Q: The target is fatty acid-binding protein-like isoform X5 from Schistocerca.

Target sequence: MLNKFAGKTYQIERAENVDAFLIAYGVKDAGLREAALKMTMRQTLSVDGDQYTVHMEIGPRKLDIPFRLGAEFEETTMGGEKAQTTFSLQGDDTLVQQQKLPGGRHVTTQRKFSDSHMTVTQTIGDVIAKSTYKAV

Starting minibinder: QRIVEKAFEQADKMKGENRRRFRRAIRRYDRLKKAGLLGKVDPQAELHFRLFVSASESLTDKQKDRIFNYFERVFDEEEKLEQ

Here is the predicted structure of the unmutated complex.
């Protein structure tokens, strides 16, 4: 049940292997990848009945991803591409996002919530990146 | 959130030549996107533009120069497709 984590804001405090993830995702410029690793990033989950929203702050940008569990929808990603996206639950504490992107790319994002932290695992092909967010 | 509006906000935090180059790149991005041409030369142009907007405050002047050179080159080629 993700409802007990709703309304909590998590701010990134460390990340592993994100440079490799960004390369696999298609970010060609090393300077941009370096800068992305330094960005302030925050996420908040909100729940209103069967309506979920992941609220993201990415540097100066804000991005909201509204969804219903199990329902595939077209997501405009933070990179501006259109993905076919499904969100699902794993256990009581994990939100799983699967994105089918142009060019045959597939990204899985697992958000594991606790009262103090959110651990994000992102997978593309063989590449696995992990980010730890702290509740603020 | 509208990426073009946010991009201009970020550009106006920059000084001198960087501000001018960013503002020009934003106008070219917007026009090419509205014309359906953005990404025809480099499918990753949109991704790089949006990431640049998000990360702009964390870039050095040298990194900005390289990225502005990239946008200028790619957008030059995409604009040729209008004819």
């Amino acid at each position: 049940m993700l409802n007990k984590f709703a309304g909590k804001t998590y701010q990134i405090e460390r990340a592993e292997n994100v440079d490799a993830f960004l390369i696999a995702y298609g970010v060609k410029d090393a300077g941009l990848r370096e800068a992305a690793l330094k960005m302030t990033m925050r996420q908040t989950l909100s729940v209103d009945g069967d309506q979920y929203t992941v609220h993201m702050e990415i540097g100066p940008r804000k991005l909201d991803i509204p969804f219903r569990l199990g329902a595939e929808f077209e997501e405009t990603t933070m990179g501006g591409e259109k993905a076919q996206t499904t969100f699902s639950l794993q256990g009581d504490d994990t939100l799983v996002q699967q994105q089918k992107l142009p060019g045959g790319r597939h990204v899985t994002t697992q958000r594991k919530f606790s009262d103090s932290h959110m651990t994000v695992t992102q997978t593309i092909g063989d590449v696995i990146a992990k980010s730890t967010y702290k509740a603020v | 959130q509208r990426i073009v509006e946010k991009a201009f906000e970020q550009a106006d935090k920059m000084k001198g030549e960087n501000r001018r180059r960013f503002r020009r790149a934003i106008r070219r991005y917007d026009r090419l996107k509205k014309a359906g041409l953005l990404g025809k030369v480099d499918p990753q142009a949109e991704l790089h533009f949006r990431l640049f907007v998000s990360a702009s405050e964390s870039l050095t002047d040298k990194q900005k120069d390289r990225i502005f050179n990239y946008f200028e080159r790619v957008f030059d080629e995409e604009e040729k497709l209008e004819q």

A: All structures and binding outcomes here are predicted by computer, not measured.

Q: Binder Ala55, in helix 3, rests against target Ala35 and Met39. What does A55V do?

A: It outperforms the start in silico and becomes the template, the design that mutants are built on and compared with. Valine meets the same residues and probably fills that nonpolar patch better, although the binder's Ile3 and Lys6 lose their contacts.

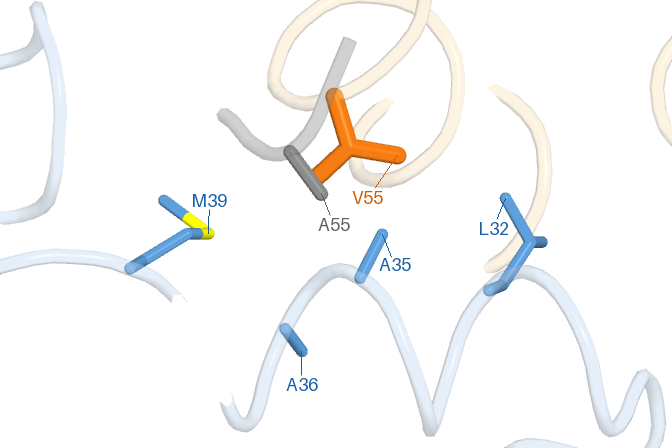
A55V beside target Leu32, Ala35, Ala36 and Met39, with the old side chain gray, the new one orange and target residues blue. Only one of the repeated predictions is pictured each time, with dashes for its possible hydrogen bonds; the description keeps to bonds found in a majority of the models.

Q: A turn away, binder Leu51 touches target Val27 and Leu32. How about L51I?

A: The substitution is predicted to be harmless but no gain, so the template stays. Isoleucine keeps both partners, suggesting that its different branching is tolerated.

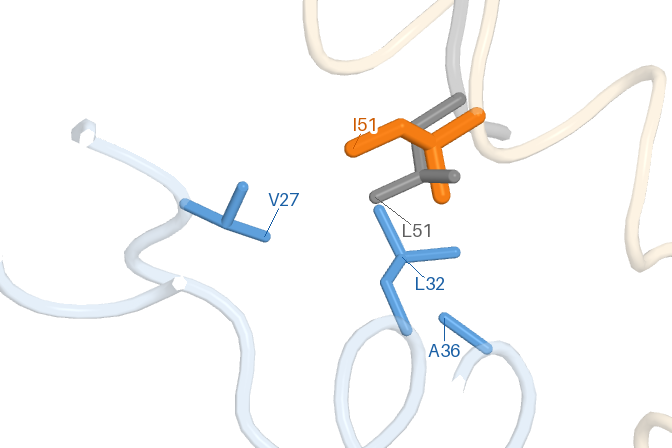
L51I with target Val27, Leu32 and Ala36.

Q: Binder His48 lies against target Val27, Lys28 and Leu32 and hydrogen-bonds to the Lys28 backbone. What happens with H48Y?

A: It underperforms badly in silico. Tyrosine keeps that bond and adds one to the target's Asp29 backbone, but its packing shifts from Lys28 to Asp29. Binder Asp42 loses its salt bridge to target Lys28, and binder Gln44 leaves target Gly26, so the larger ring may disturb the fit along this loop.

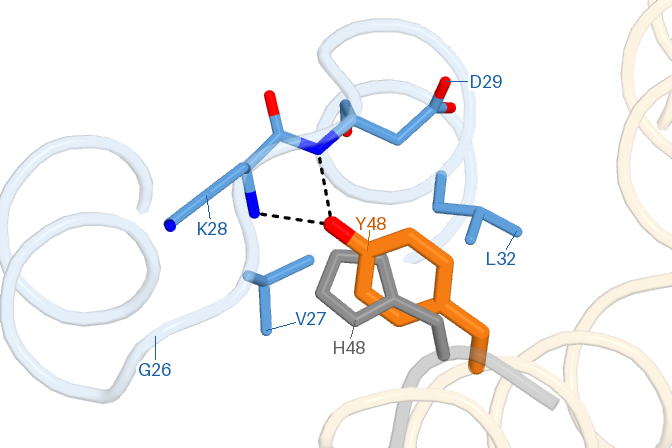
H48Y with target Gly26, Val27, Lys28, Asp29 and Leu32.

Q: Binder Leu47, also in helix 3, nestles against target Tyr25, Gly26 and Val27. What about L47N?

A: This is predicted to be very harmful. No reliable bound arrangement emerges, so the new contacts are unknown. A polar amide may be a poor replacement for leucine on this largely nonpolar surface.

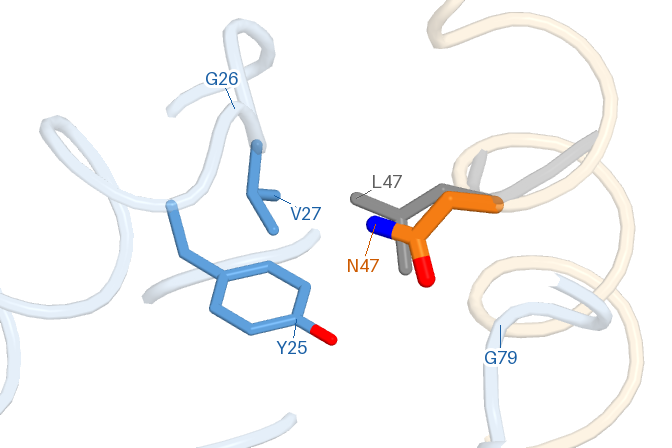
L47N laid onto the earlier design's pose, with target Tyr25, Gly26, Val27 and Gly79.

Q: And L47F, which puts an aromatic ring in place of that leucine?

A: It also falls far below the template in silico, with no dependable placement on the target. Phenylalanine is hydrophobic, so size and shape probably matter too.

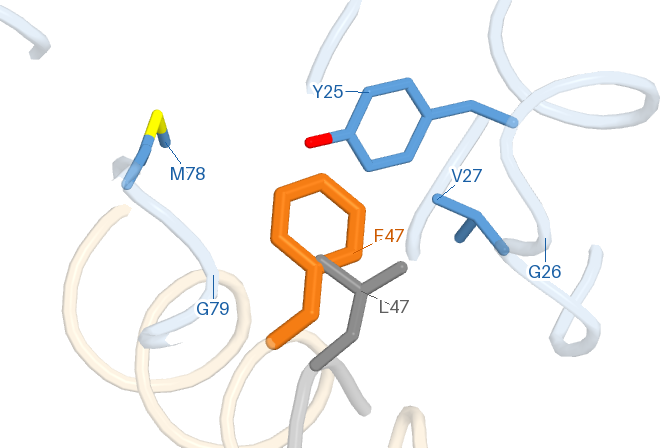
L47F with target Tyr25, Gly26, Val27, Met78 and Gly79.

Q: Gln1, at the binder's tip, has no lasting contact with the target. Does Q1M matter?

A: It is predicted to be neutral and is not kept. Methionine finds no steady partner either.

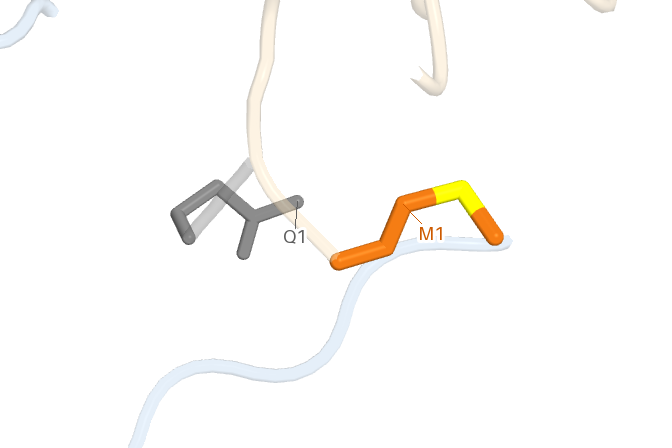
Q1M with the old binder laid onto the new pose and no target residue near enough to draw.

Q: L47Y/S54W replaces the binder's leucine at target Tyr25, Gly26 and Val27, along with its Ser54, which hydrogen-bonds to target Arg61. How does the pair fare?

A: The mutant underperforms by a wide margin in silico. Its position on the target is uncertain, and either bulky ring could be responsible.

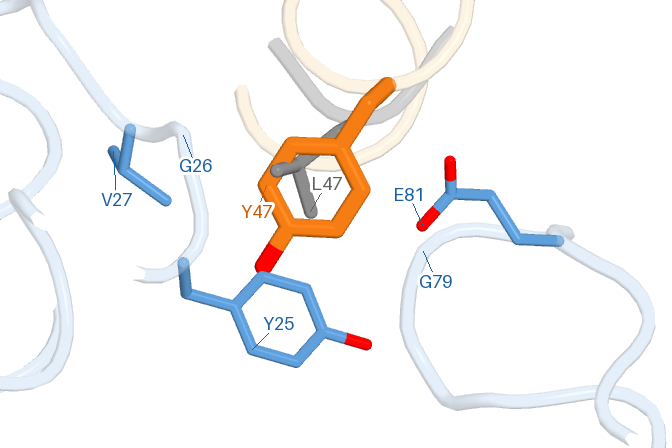
L47Y in the double mutant, with target Tyr25, Gly26, Val27, Gly79 and Glu81.

Q: What does L47Y do alone?

A: It too is predicted to be very harmful, again without a trustworthy complex. Tyrosine is therefore enough to cause a large loss, perhaps through crowding, while the effect of S54W remains unknown.

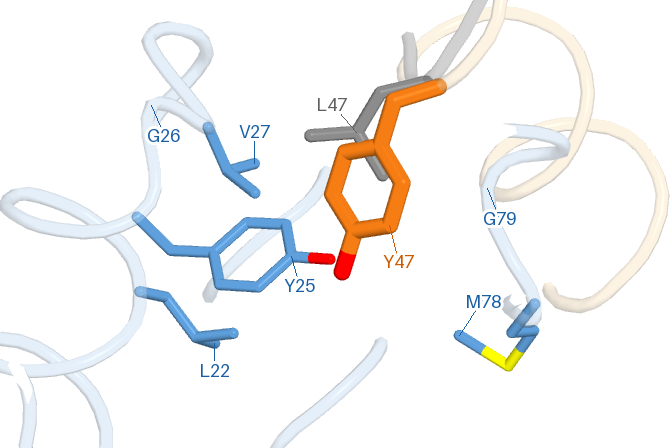
L47Y with target Leu22, Tyr25, Gly26, Val27, Met78 and Gly79.

Q: How about a small side chain at the same site, with L47S?

A: Serine underperforms severely in silico, leaving the binding geometry unresolved. It is probably too short and polar to cover the surface that leucine does.

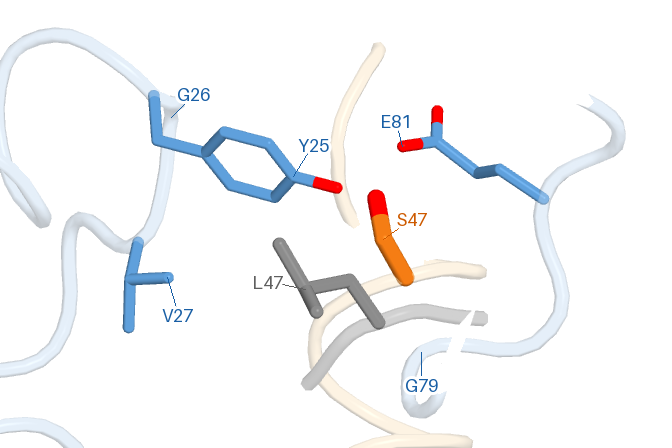
L47S with target Tyr25, Gly26, Val27, Gly79 and Glu81.

Q: Back at binder Leu51, against target Val27 and Leu32, what does L51M do?

A: It matches the template in silico, and leucine stays. Methionine reaches the same pair, so this position seems to accept several nonpolar chains of similar size.

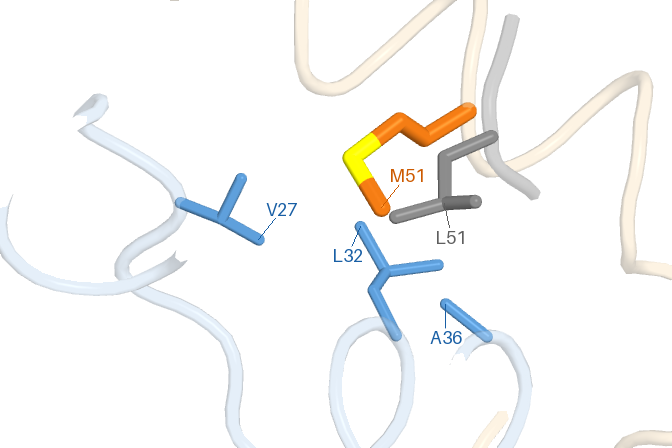
L51M with target Val27, Leu32 and Ala36.

Q: L47D puts a charge where the binder's leucine meets target Tyr25, Gly26 and Val27. What follows?

A: The predicted harm is large, and the binder cannot be placed with confidence. Burying a carboxylate there would probably cost it its surrounding water with little in return.

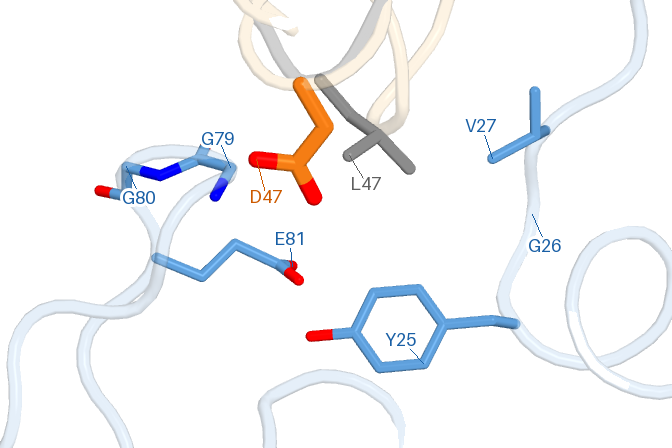
L47D laid onto the earlier design's pose, with target Tyr25, Gly26, Val27, Gly79, Gly80 and Glu81.

Q: Binder Glu46, in helix 3, only grazes target Gly79 and Gly80. What about E46H?

A: It underperforms the template in silico. Histidine brushes the same glycines just as lightly, so the contacts do not explain the loss.

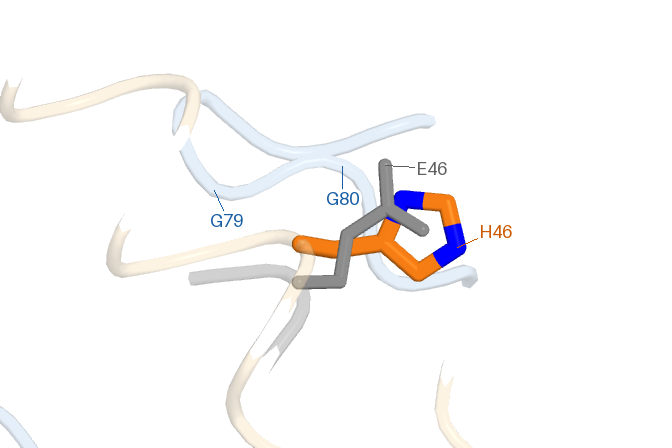
E46H with target Gly79 and Gly80.

Q: Binder Arg2 has no steady target partner, while binder Gln44 touches target Gly26. How does R2S/Q44N do?

A: The pair is predicted to be helpful and joins A55V in the template. The binder's Ser2 has no steady partner, its Asn44 still meets target Gly26, and its Asp42 loses the salt bridge to target Lys28. None of that explains the gain, and neither substitution can be credited alone.

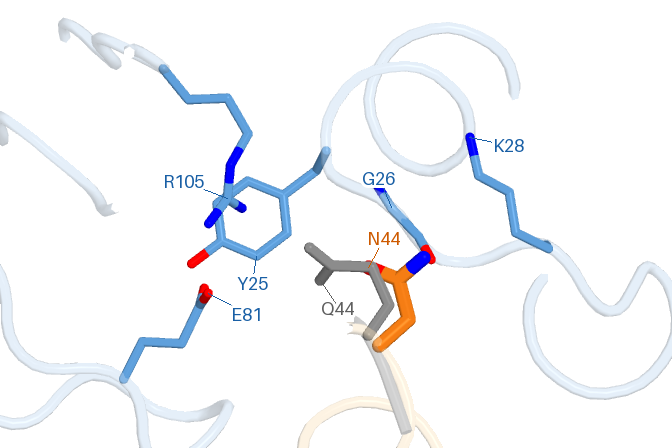
Q44N with target Tyr25, Gly26, Lys28, Glu81 and Arg105.

Q: Binder Ser58, at the end of helix 3, makes only glancing contact with target Ala35. What does S58K do?

A: This mutant outperforms the template in silico and replaces it. Lysine lies along target Ala35 and Met39, suggesting that its long hydrocarbon stem supplies packing that serine cannot. The binder's Gln10, Val55 and Leu59 also gain contacts with target Pro60, Ala36 and Ala35, respectively.

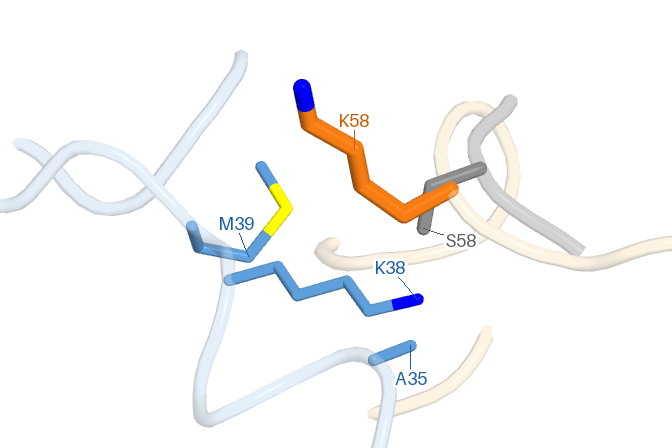
S58K with target Ala35, Lys38 and Met39.

Q: In helix 1, binder Lys6 touches target Pro60 and hydrogen-bonds to its backbone. What about K6W?

A: The prediction is essentially unchanged, so the template stays. Tryptophan gives up the bond but covers target Pro60 and Arg61, and binder His48 gains a hydrogen bond to the target's Gly26 backbone. Losses may offset this: binder Ile3 and Gln10 leave target Arg61 and Pro60, and the binder's Arg50 backbone no longer bonds to that arginine.

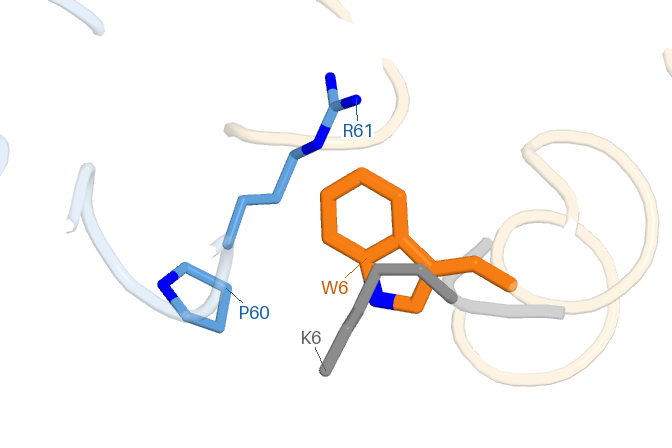
K6W with target Pro60 and Arg61.

Q: And K6L, replacing the same lysine at target Pro60?

A: Leucine is predicted to be helpful and enters the template. It also touches target Pro60 and Arg61, with the same added bond from binder His48, but the neighboring contacts survive. A smaller nonpolar side chain may fit here without displacing its neighbors.

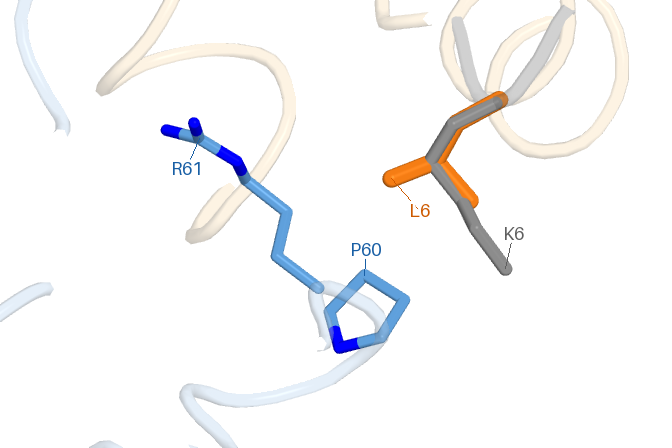
K6L with target Pro60 and Arg61.

Q: Binder Gln10, a turn further along, also sits against target Pro60. What does Q10M do?

A: It comes out level with the template in silico and is not kept. Methionine holds the same contact, apparently adding little, while binder Ser54 loses its hydrogen bond to target Arg61.

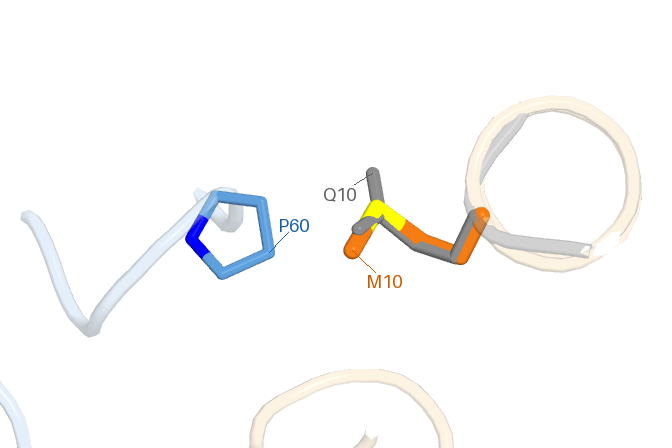
Q10M with target Pro60.

Q: Which design is best overall?

A: It is R2S/K6L/Q44N/A55V/S58K, which far outperforms the start in silico and has a confidently predicted interface.

Its sequence: QSIVELAFEQADKMKGENRRRFRRAIRRYDRLKKAGLLGKVDPNAELHFRLFVSVSEKLTDKQKDRIFNYFERVFDEEEKLEQ

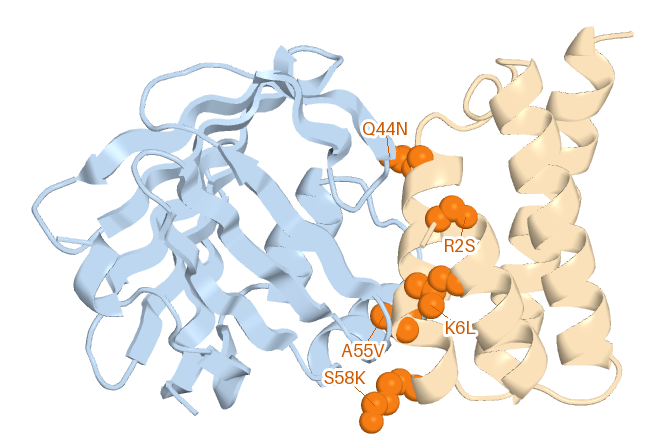
The final complex, with the target pale blue, the binder pale orange and side chains that differ from the start as orange spheres.

Q: What does this target want from a binder?

A: The predictions favor close nonpolar packing along binder helix 3. Leu47 fits against target Tyr25, Gly26 and Val27, and His48 hydrogen-bonds to the backbone of the adjoining target loop. Position 51 accepts leucine, isoleucine or methionine against target Val27 and Leu32. Valine at 55 and lysine at 58 are favored at target Ala35 and Met39, as is leucine at 6 beside target Pro60 and Arg61. In helix 4, binder Gln63 and Arg66 make modelled polar links to target Glu34 and Asp29, though no mutant tests them.

The predictions argue most strongly against aromatic, small polar or acidic residues at binder position 47 and tyrosine at 48. They also disfavor histidine at 46 and give no reward for tryptophan at 6. Added bulk appears useful where it fits the local surface and leaves room for its neighbors.